The target is Carrier domain-containing protein, from Actinomycetes.

Target sequence: MSELAPGPDVRPVPEAGPVPEPDLRPRIRAALGGLLGTELDPAADALPLGGVHAGYDSLAVIDSVGEIERAFDVSIDLVDDDLRTTFASVAAIETLVRRKLADQAVLGTGF

Starting minibinder sequence: SNGWLLEFLKTVKNPKLKEIFSAAFFKVLEEYGGRLSPQEFLQRFLELALGLFLASDLPRKEFEEFKEELHKIKAEHIARN

Backbone model:
């Protein structure tokens, strides 16, 4: 009957909702690009943003928190991680956003 | 000079933030040995202030106030330089 009949191990890491995981980086780049006033190169996704963009100083990191929260409807907990590490690159932000989306799905499960 | 920033910090009403900013300000003064341009001083100050804020484990309300005060500081720096 159900097309989801296979157990929870059908997915490598069970996410509590259908999070569209493949394309978070384009949305992250768009949010940061708007903040920085420039387009972000996908080839630099793993590189430190502060090393590639002179405008990505500590205040830009702080501003990026709000931009990412709005873009993905997530709440970033300042106590859990050092923002300078978790916002160091597009790839690092993607990792953080995926974790926050997974956390919110677990906490918001009313079924 | 950096005297304007010290005067600005006196206007910060939140005592936790004033402490963080003061510590960052005097740490940059202690470390730079007279070699920092105004822009380099600001960047070191922002970096140290963020580090001290994160280490303080303050709630989100203080983070929003911290961000607002830093924007005022940067705006004043731009106006003077």
């Amino acid at each position: 009957m159900s097309e989801l009949a296979p157990g929870p191990d059908v997915r490598p890491v069970p996410e509590a909702g259908p999070v569209p995981e493949p394309d978070l980086r384009p949305r992250i780049r768009a949010a940061l690009g708007g903040l920085l006033g420039t387009e972000l190169d996908p080839a630099a996704d793993a590189l430190p943003l502060g090393g590639v963009h002179a405008g990505y100083d500590s205040l830009a990191v702080i501003d990026s928190v709000g931009e990412i929260e709005r873009a993905f409807d997530v709440s970033i907990d300042l106590v859990d991680d050092d923002l300078r590490t978790t916002f160091a690159s597009v790839a690092a932000i993607e990792t953080l956003v995926r974790r926050k989306l997974a956390d919110q799905a677990v906490l918001g499960t009313g079924f | 000079s950096n005297g304007w920033l010290l005067e600005f910090l006196k206007t910060v009403k939140n005592p936790k933030l004033k402490e963080i900013f003061s510590a960052a300000f005097f740490k940059v003064l202690e470390e730079y040995g007279g070699r920092l341009s105004p822009q380099e001083f600001l960047q070191r100050f922002l970096e140290l202030a963020l580090g001290l804020f994160l280490a303080s484990d303050l709630p989100r309300k203080e983070f929003e106030e911290f961000k607002e005060e830093l924007h005022k500081i940067k705006a004043e720096h731009i106006a003077r330089n």

All structures and outcomes here are model predictions, so experiments might show different effects on binding.

Q: The starting design is the first template. Its Lys74, in helix 4, forms a salt bridge with target Asp57 and rests against target Leu59. What follows from changing lysine 74 to isoleucine?

A: The variant is far inferior by the score, and no reliable binding arrangement is predicted. Isoleucine is hydrophobic enough for a leucine neighbor but has no charge, so losing the salt bridge is the likely cause.

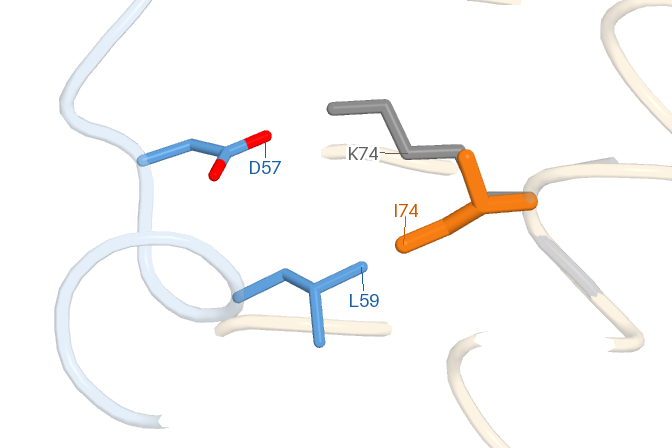
Lysine 74 (gray) to isoleucine (orange), overlaid on the template's pose, with target Asp57 and Leu59 in blue. Each close-up shows one of several predicted models, with close polar atoms joined by dashes; the description keeps to bonds found in a majority of the models.

Q: Binder Phe63, in helix 4, sits among target Ile62, Val65, Leu78 and Leu83. How does phenylalanine 63 to tryptophan fare?

A: It is far inferior by the score, and the binder's placement becomes uncertain. This hydrophobic patch may accommodate a single ring but not tryptophan's larger double one.

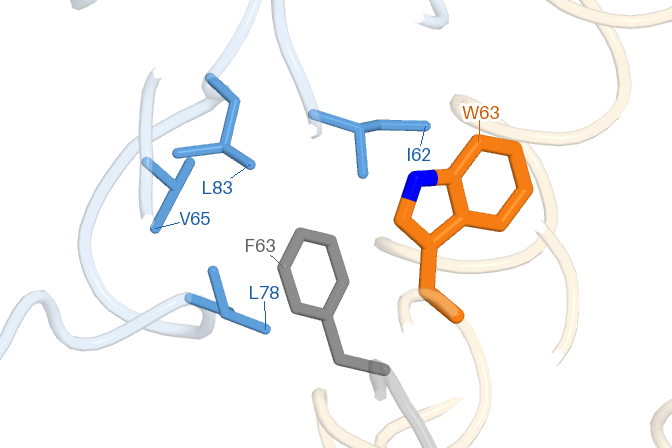
Phenylalanine 63 to tryptophan, overlaid on the template's pose, with target Ile62, Val65, Leu78 and Leu83.

Q: In helix 3, binder Glu47 only grazes target Ser58 and Arg84. What comes of changing glutamate 47 to aspartate?

A: The result is superior by the score and becomes the template. Asp47 makes a hydrogen bond to target Ser58, probably because the shorter side chain holds its carboxylate at a more suitable distance.

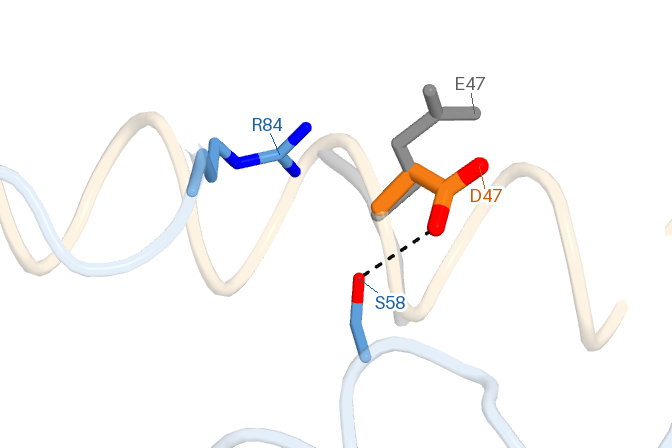
Glutamate 47 to aspartate, with target Ser58 and Arg84.

Q: Back at the binder ring that meets target Ile62, Val65, Leu78 and Leu83, what does phenylalanine 63 to proline do?

A: By the score it is far inferior, with no dependable model of the complex. Proline removes the aromatic surface and lacks the backbone NH that a helix uses for hydrogen bonding, so it may also distort helix 4.

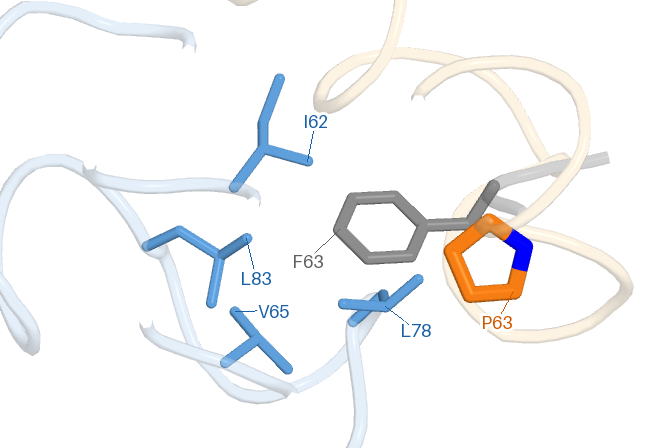
Phenylalanine 63 to proline, overlaid on the template's pose, with target Ile62, Val65, Leu78 and Leu83.

Q: Binder Leu70, in helix 4, lies against target Leu59. What is the effect of leucine 70 to lysine?

A: This variant is far inferior by the score and cannot be placed on the target with confidence. The edit likely puts a charge into a nonpolar contact, where shedding water is costly.

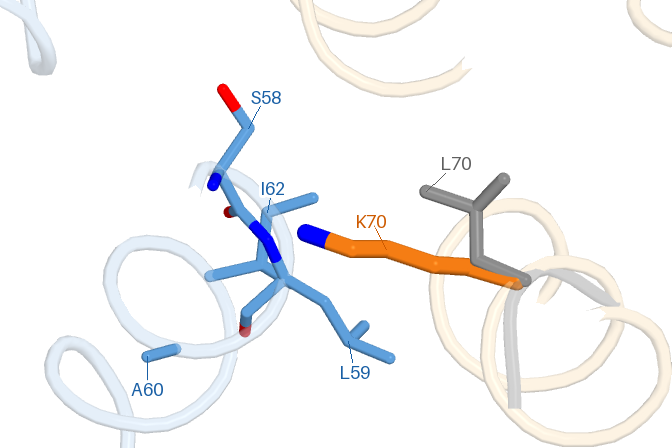
Leucine 70 to lysine, overlaid on the template's pose, with target Ser58, Leu59, Ala60 and Ile62.

Q: Binder Leu46, in helix 3, lightly brushes target Asp57, Ser58 and Leu59. How does leucine 46 to methionine compare with the template?

A: It is far inferior by the score, and its position on the target is unresolved. Such faint contacts do not explain the drop, though leucine's shape may help the binder's own helices fit together.

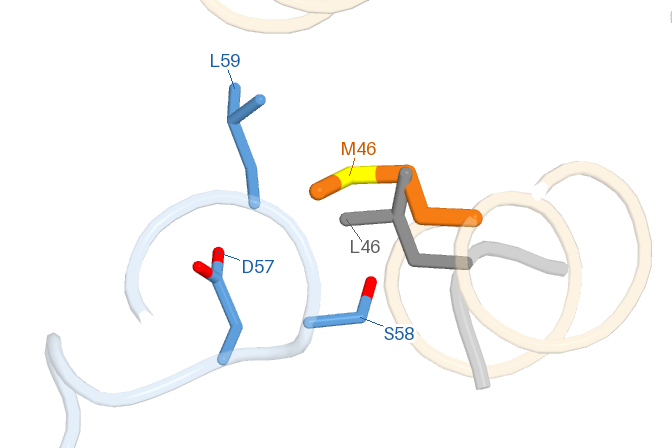
Leucine 46 to methionine, with target Asp57, Ser58 and Leu59.

Q: Binder Arg60, in helix 4, makes a salt bridge with target Glu69. What happens on changing arginine 60 to lysine?

A: Although the charge is kept, the design is far inferior by the score and yields no trustworthy complex. Arginine's longer reach and broad guanidinium group may be needed to engage the glutamate.

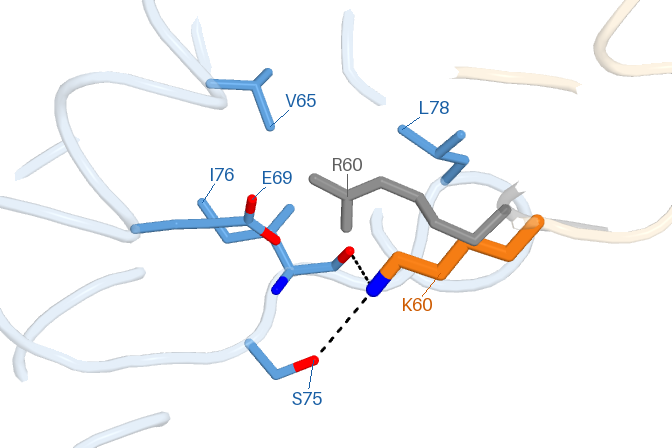
Arginine 60 to lysine, with target Val65, Glu69, Ile76 and Leu78.

Q: The template's Asp47 hydrogen-bonds to target Ser58. How does the trial of aspartate 47 to tyrosine turn out?

A: Tyrosine is far inferior by the score, leaving the binding arrangement in doubt, so Asp47 stays. Taken with the glutamate result, this suggests that the site prefers a short acidic side chain.

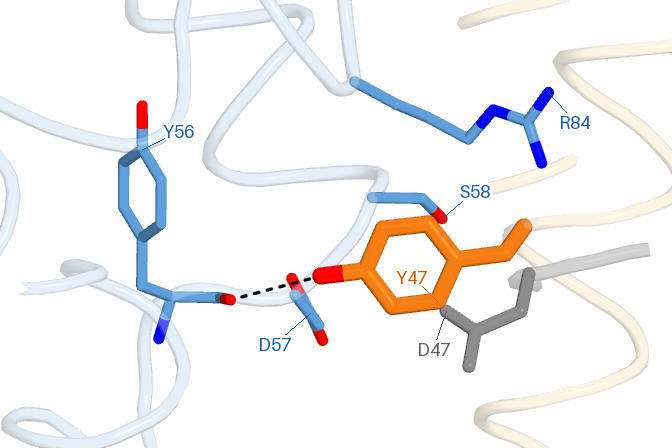
Aspartate 47 to tyrosine, with target Tyr56, Asp57, Ser58 and Arg84.

Q: The binder has its own Asp57, in a loop, in marginal contact with target Val79. What results from changing this aspartate 57 to lysine?

A: The variant is far superior by the score and takes over as the template. Lys57 still only skims target Val79, so direct contacts do not account for the gain. One possibility is that a positive charge better suits a target that is acidic overall.

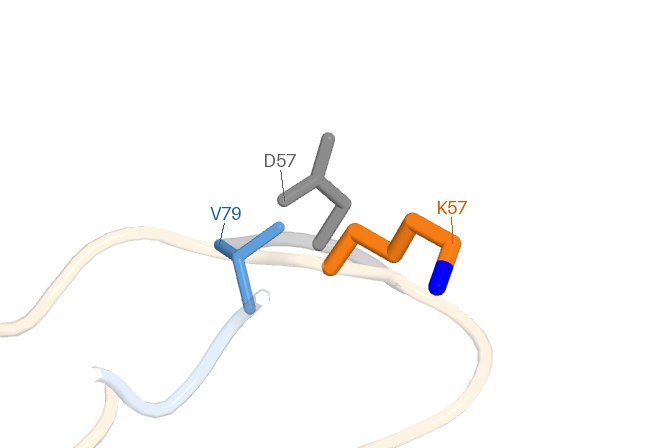
Binder aspartate 57 to lysine, with target Val79.

Q: Binder Lys67, in helix 4, leans on target Ile62. What does lysine 67 to phenylalanine bring?

A: It proves far inferior by the score, with no clear placement on the target. A ring might suit isoleucine, but target Asp63 is also close and probably favors a flexible, positively charged neighbor.

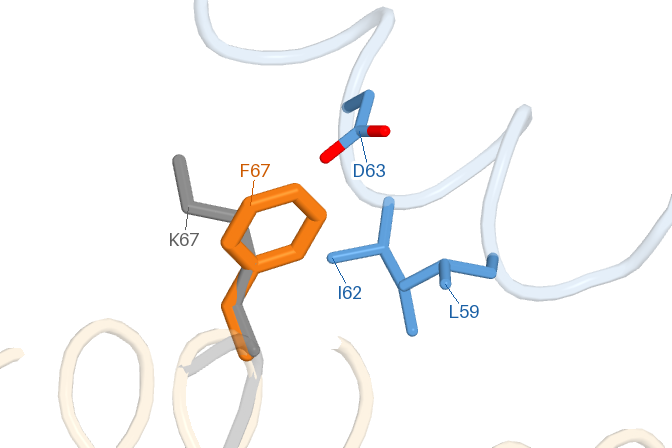
Lysine 67 to phenylalanine, overlaid on the template's pose, with target Leu59, Ile62 and Asp63.

Q: Binder Leu46 still scarcely reaches target Asp57, Ser58 and Leu59. How does leucine 46 to tryptophan do?

A: By the score, it is far inferior. Trp46 presses against target Asp57 and Leu59, but the salt bridge from binder Lys74 to target Asp57 disappears. The added contact seems to displace a more valuable one, and with methionine also losing, leucine's particular shape appears to matter.

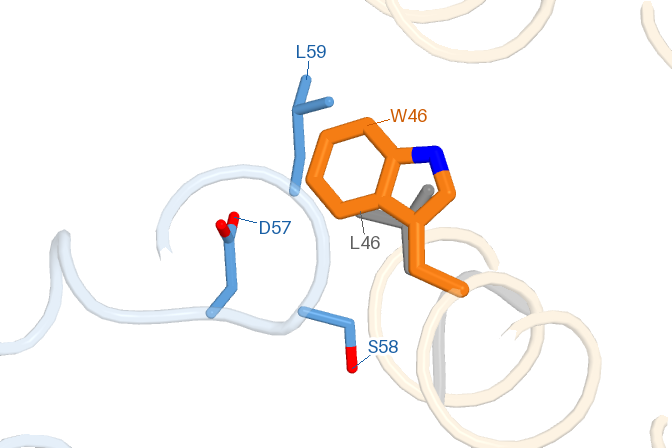
Leucine 46 to tryptophan, with target Asp57, Ser58 and Leu59.

Q: Where binder Leu70 meets target Leu59, what follows from leucine 70 to glutamate?

A: The design is far inferior by the score, and no convincing complex emerges. Both charges have now lost here, which points to a need for a nonpolar side chain.

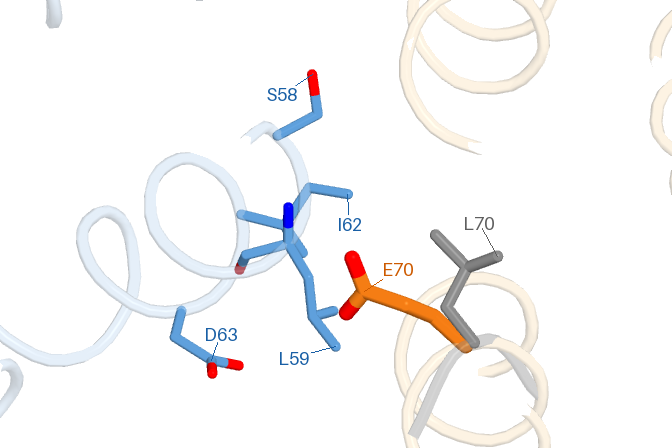
Leucine 70 to glutamate, overlaid on the template's pose, with target Ser58, Leu59, Ile62 and Asp63.

Q: Binder Leu50, in helix 3, nestles against target Ser58 and Ile62. What is the outcome of leucine 50 to lysine?

A: Lysine is far inferior by the score, and the binder has no settled position. Burying a charge beside target Ile62 is probably unfavorable, and nearby target Arg84 may add repulsion.

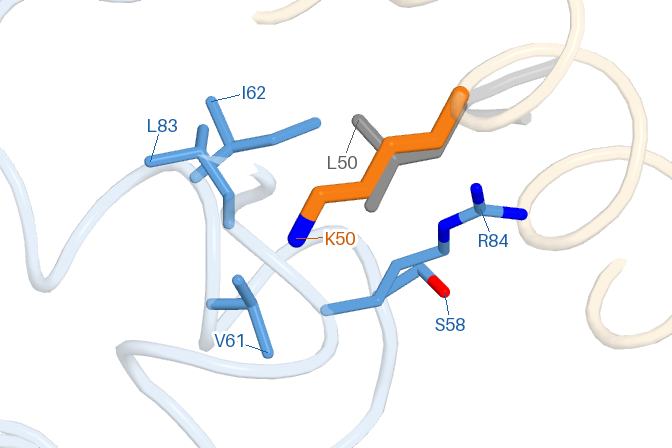
Leucine 50 to lysine, overlaid on the template's pose, with target Ser58, Ile62 and Arg84.

Q: Binder Lys67 remains in contact with target Ile62. How does lysine 67 to arginine compare?

A: Arginine is superior by the score and is carried forward in the template. Arg67 keeps the contact with target Ile62 and also lies against target Asp63, forming a salt bridge with it. Its extra reach likely allows a pairing that lysine misses and phenylalanine cannot make.

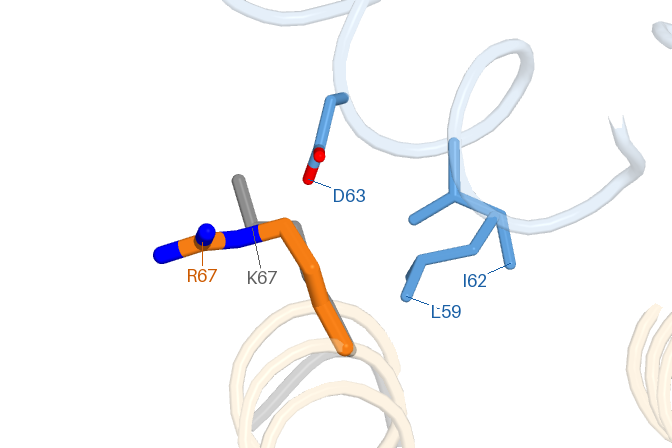
Lysine 67 to arginine, with target Leu59, Ile62 and Asp63.

Q: Binder Gly51, in helix 3, hardly contacts target Arg84. What comes of glycine 51 to aspartate?

A: Superior by the score, this variant becomes the template. Asp51 forms a salt bridge with target Arg84, which also gains a backbone hydrogen bond with binder Asp47 and contact with binder Leu50. Binder Phe63 loses touch with target Leu83, but securing the arginine apparently outweighs that.

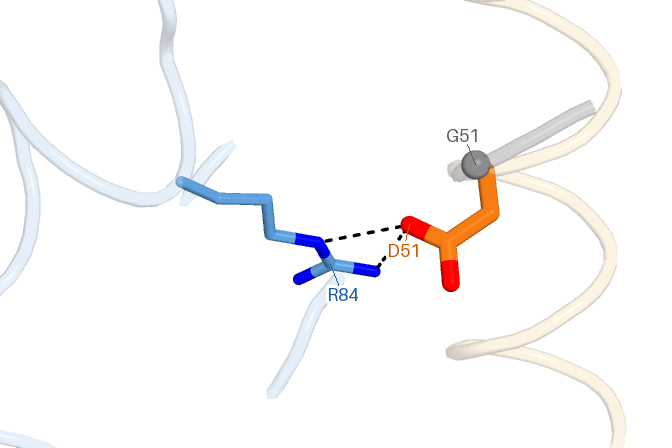
Glycine 51 to aspartate, with target Arg84.

Q: Binder Lys74 pairs with target Asp57 and lies along target Leu59. What does lysine 74 to methionine do?

A: It is far inferior by the score, with no reliable fit to the target. Methionine resembles lysine's long, unbranched chain, so this trial strengthens the inference from isoleucine that the charge matters.

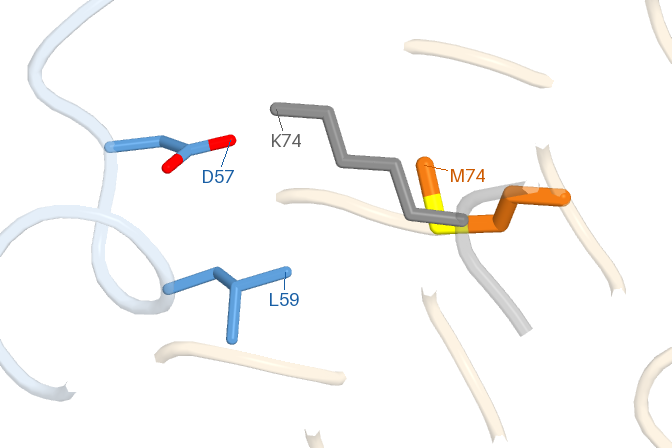
Lysine 74 to methionine, overlaid on the template's pose, with target Asp57 and Leu59.

Q: Binder Leu50 now touches target Ser58, Ile62 and Arg84. How does leucine 50 to aspartate fare?

A: The variant is far inferior by the score, and the modelled complex is uncertain. Any attraction to target Arg84 seems unable to replace the hydrophobic contact with target Ile62, in line with the lysine trial here.

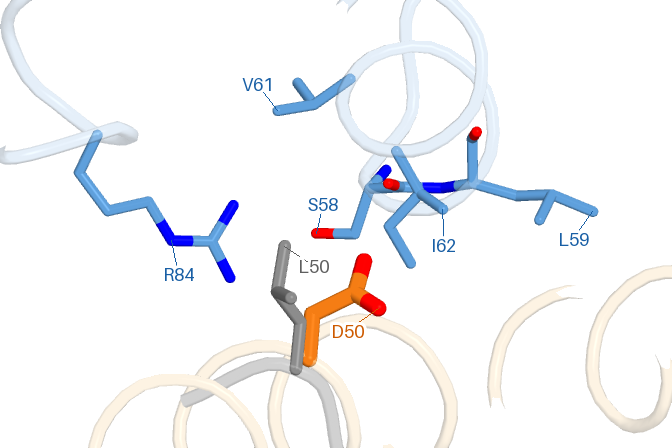
Leucine 50 to aspartate, overlaid on the template's pose, with target Ser58, Ile62 and Arg84.

Q: Binder His71, in helix 4, contacts target Leu59 and Asp63 and hydrogen-bonds to the latter. What is the effect of histidine 71 to methionine?

A: Methionine is far inferior by the score and gives no well-defined binding arrangement. It could offer nonpolar surface to target Leu59 but cannot donate a hydrogen bond to target Asp63, which is the probable loss.

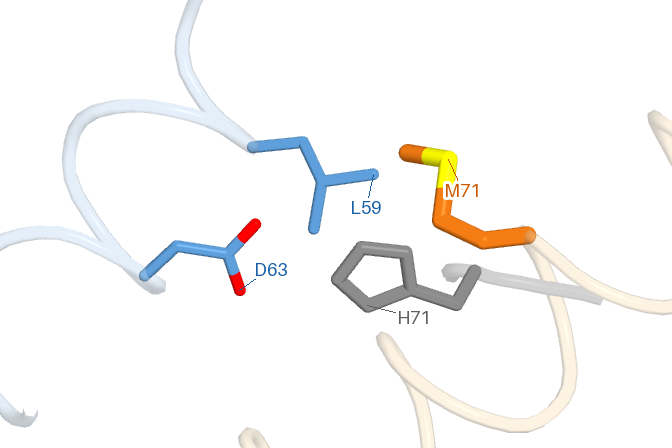
Histidine 71 to methionine, overlaid on the template's pose, with target Leu59 and Asp63.

The best design overall carries four edits: glutamate 47 to aspartate, glycine 51 to aspartate, aspartate 57 to lysine and lysine 67 to arginine. It is far superior to the start by the score, and its interface is predicted with confidence.

Final sequence: SNGWLLEFLKTVKNPKLKEIFSAAFFKVLEEYGGRLSPQEFLQRFLDLALDLFLASKLPRKEFEEFREELHKIKAEHIARN

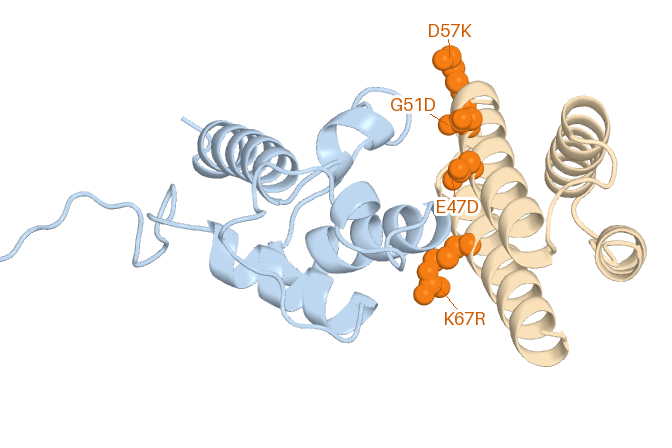
The final complex, with the target in pale blue, the binder in pale orange and the side chains that differ from the start as orange spheres.

The predictions favor a binder whose helices 3 and 4 present a closely fitted hydrophobic center. Binder Leu50, Phe63 and Phe66 gather around target Ile62, with Phe63 also reaching target Val65 and Leu78. Binder Leu70 covers target Leu59, and binder Leu54 meets target Leu83, although positions 54 and 66 are untested.

Around that center, they favor polar side chains matched in charge and length. Binder Arg60, Arg67 and Lys74 pair with target Glu69, Asp63 and Asp57 respectively, and binder His71 hydrogen-bonds to target Asp63. On helix 3, the short acids Asp47 and Asp51 engage target Ser58 and Arg84. At binder loop position 57, lysine is preferred to aspartate and rests on target Val79 in the final complex.

The predictions disfavor charges at binder positions 50 and 70, nonpolar replacements at 67, 71 and 74, tryptophan or proline at 63, and large rings at 46 and 47. Even conservative edits, such as leucine 46 to methionine or arginine 60 to lysine, can carry a large predicted cost.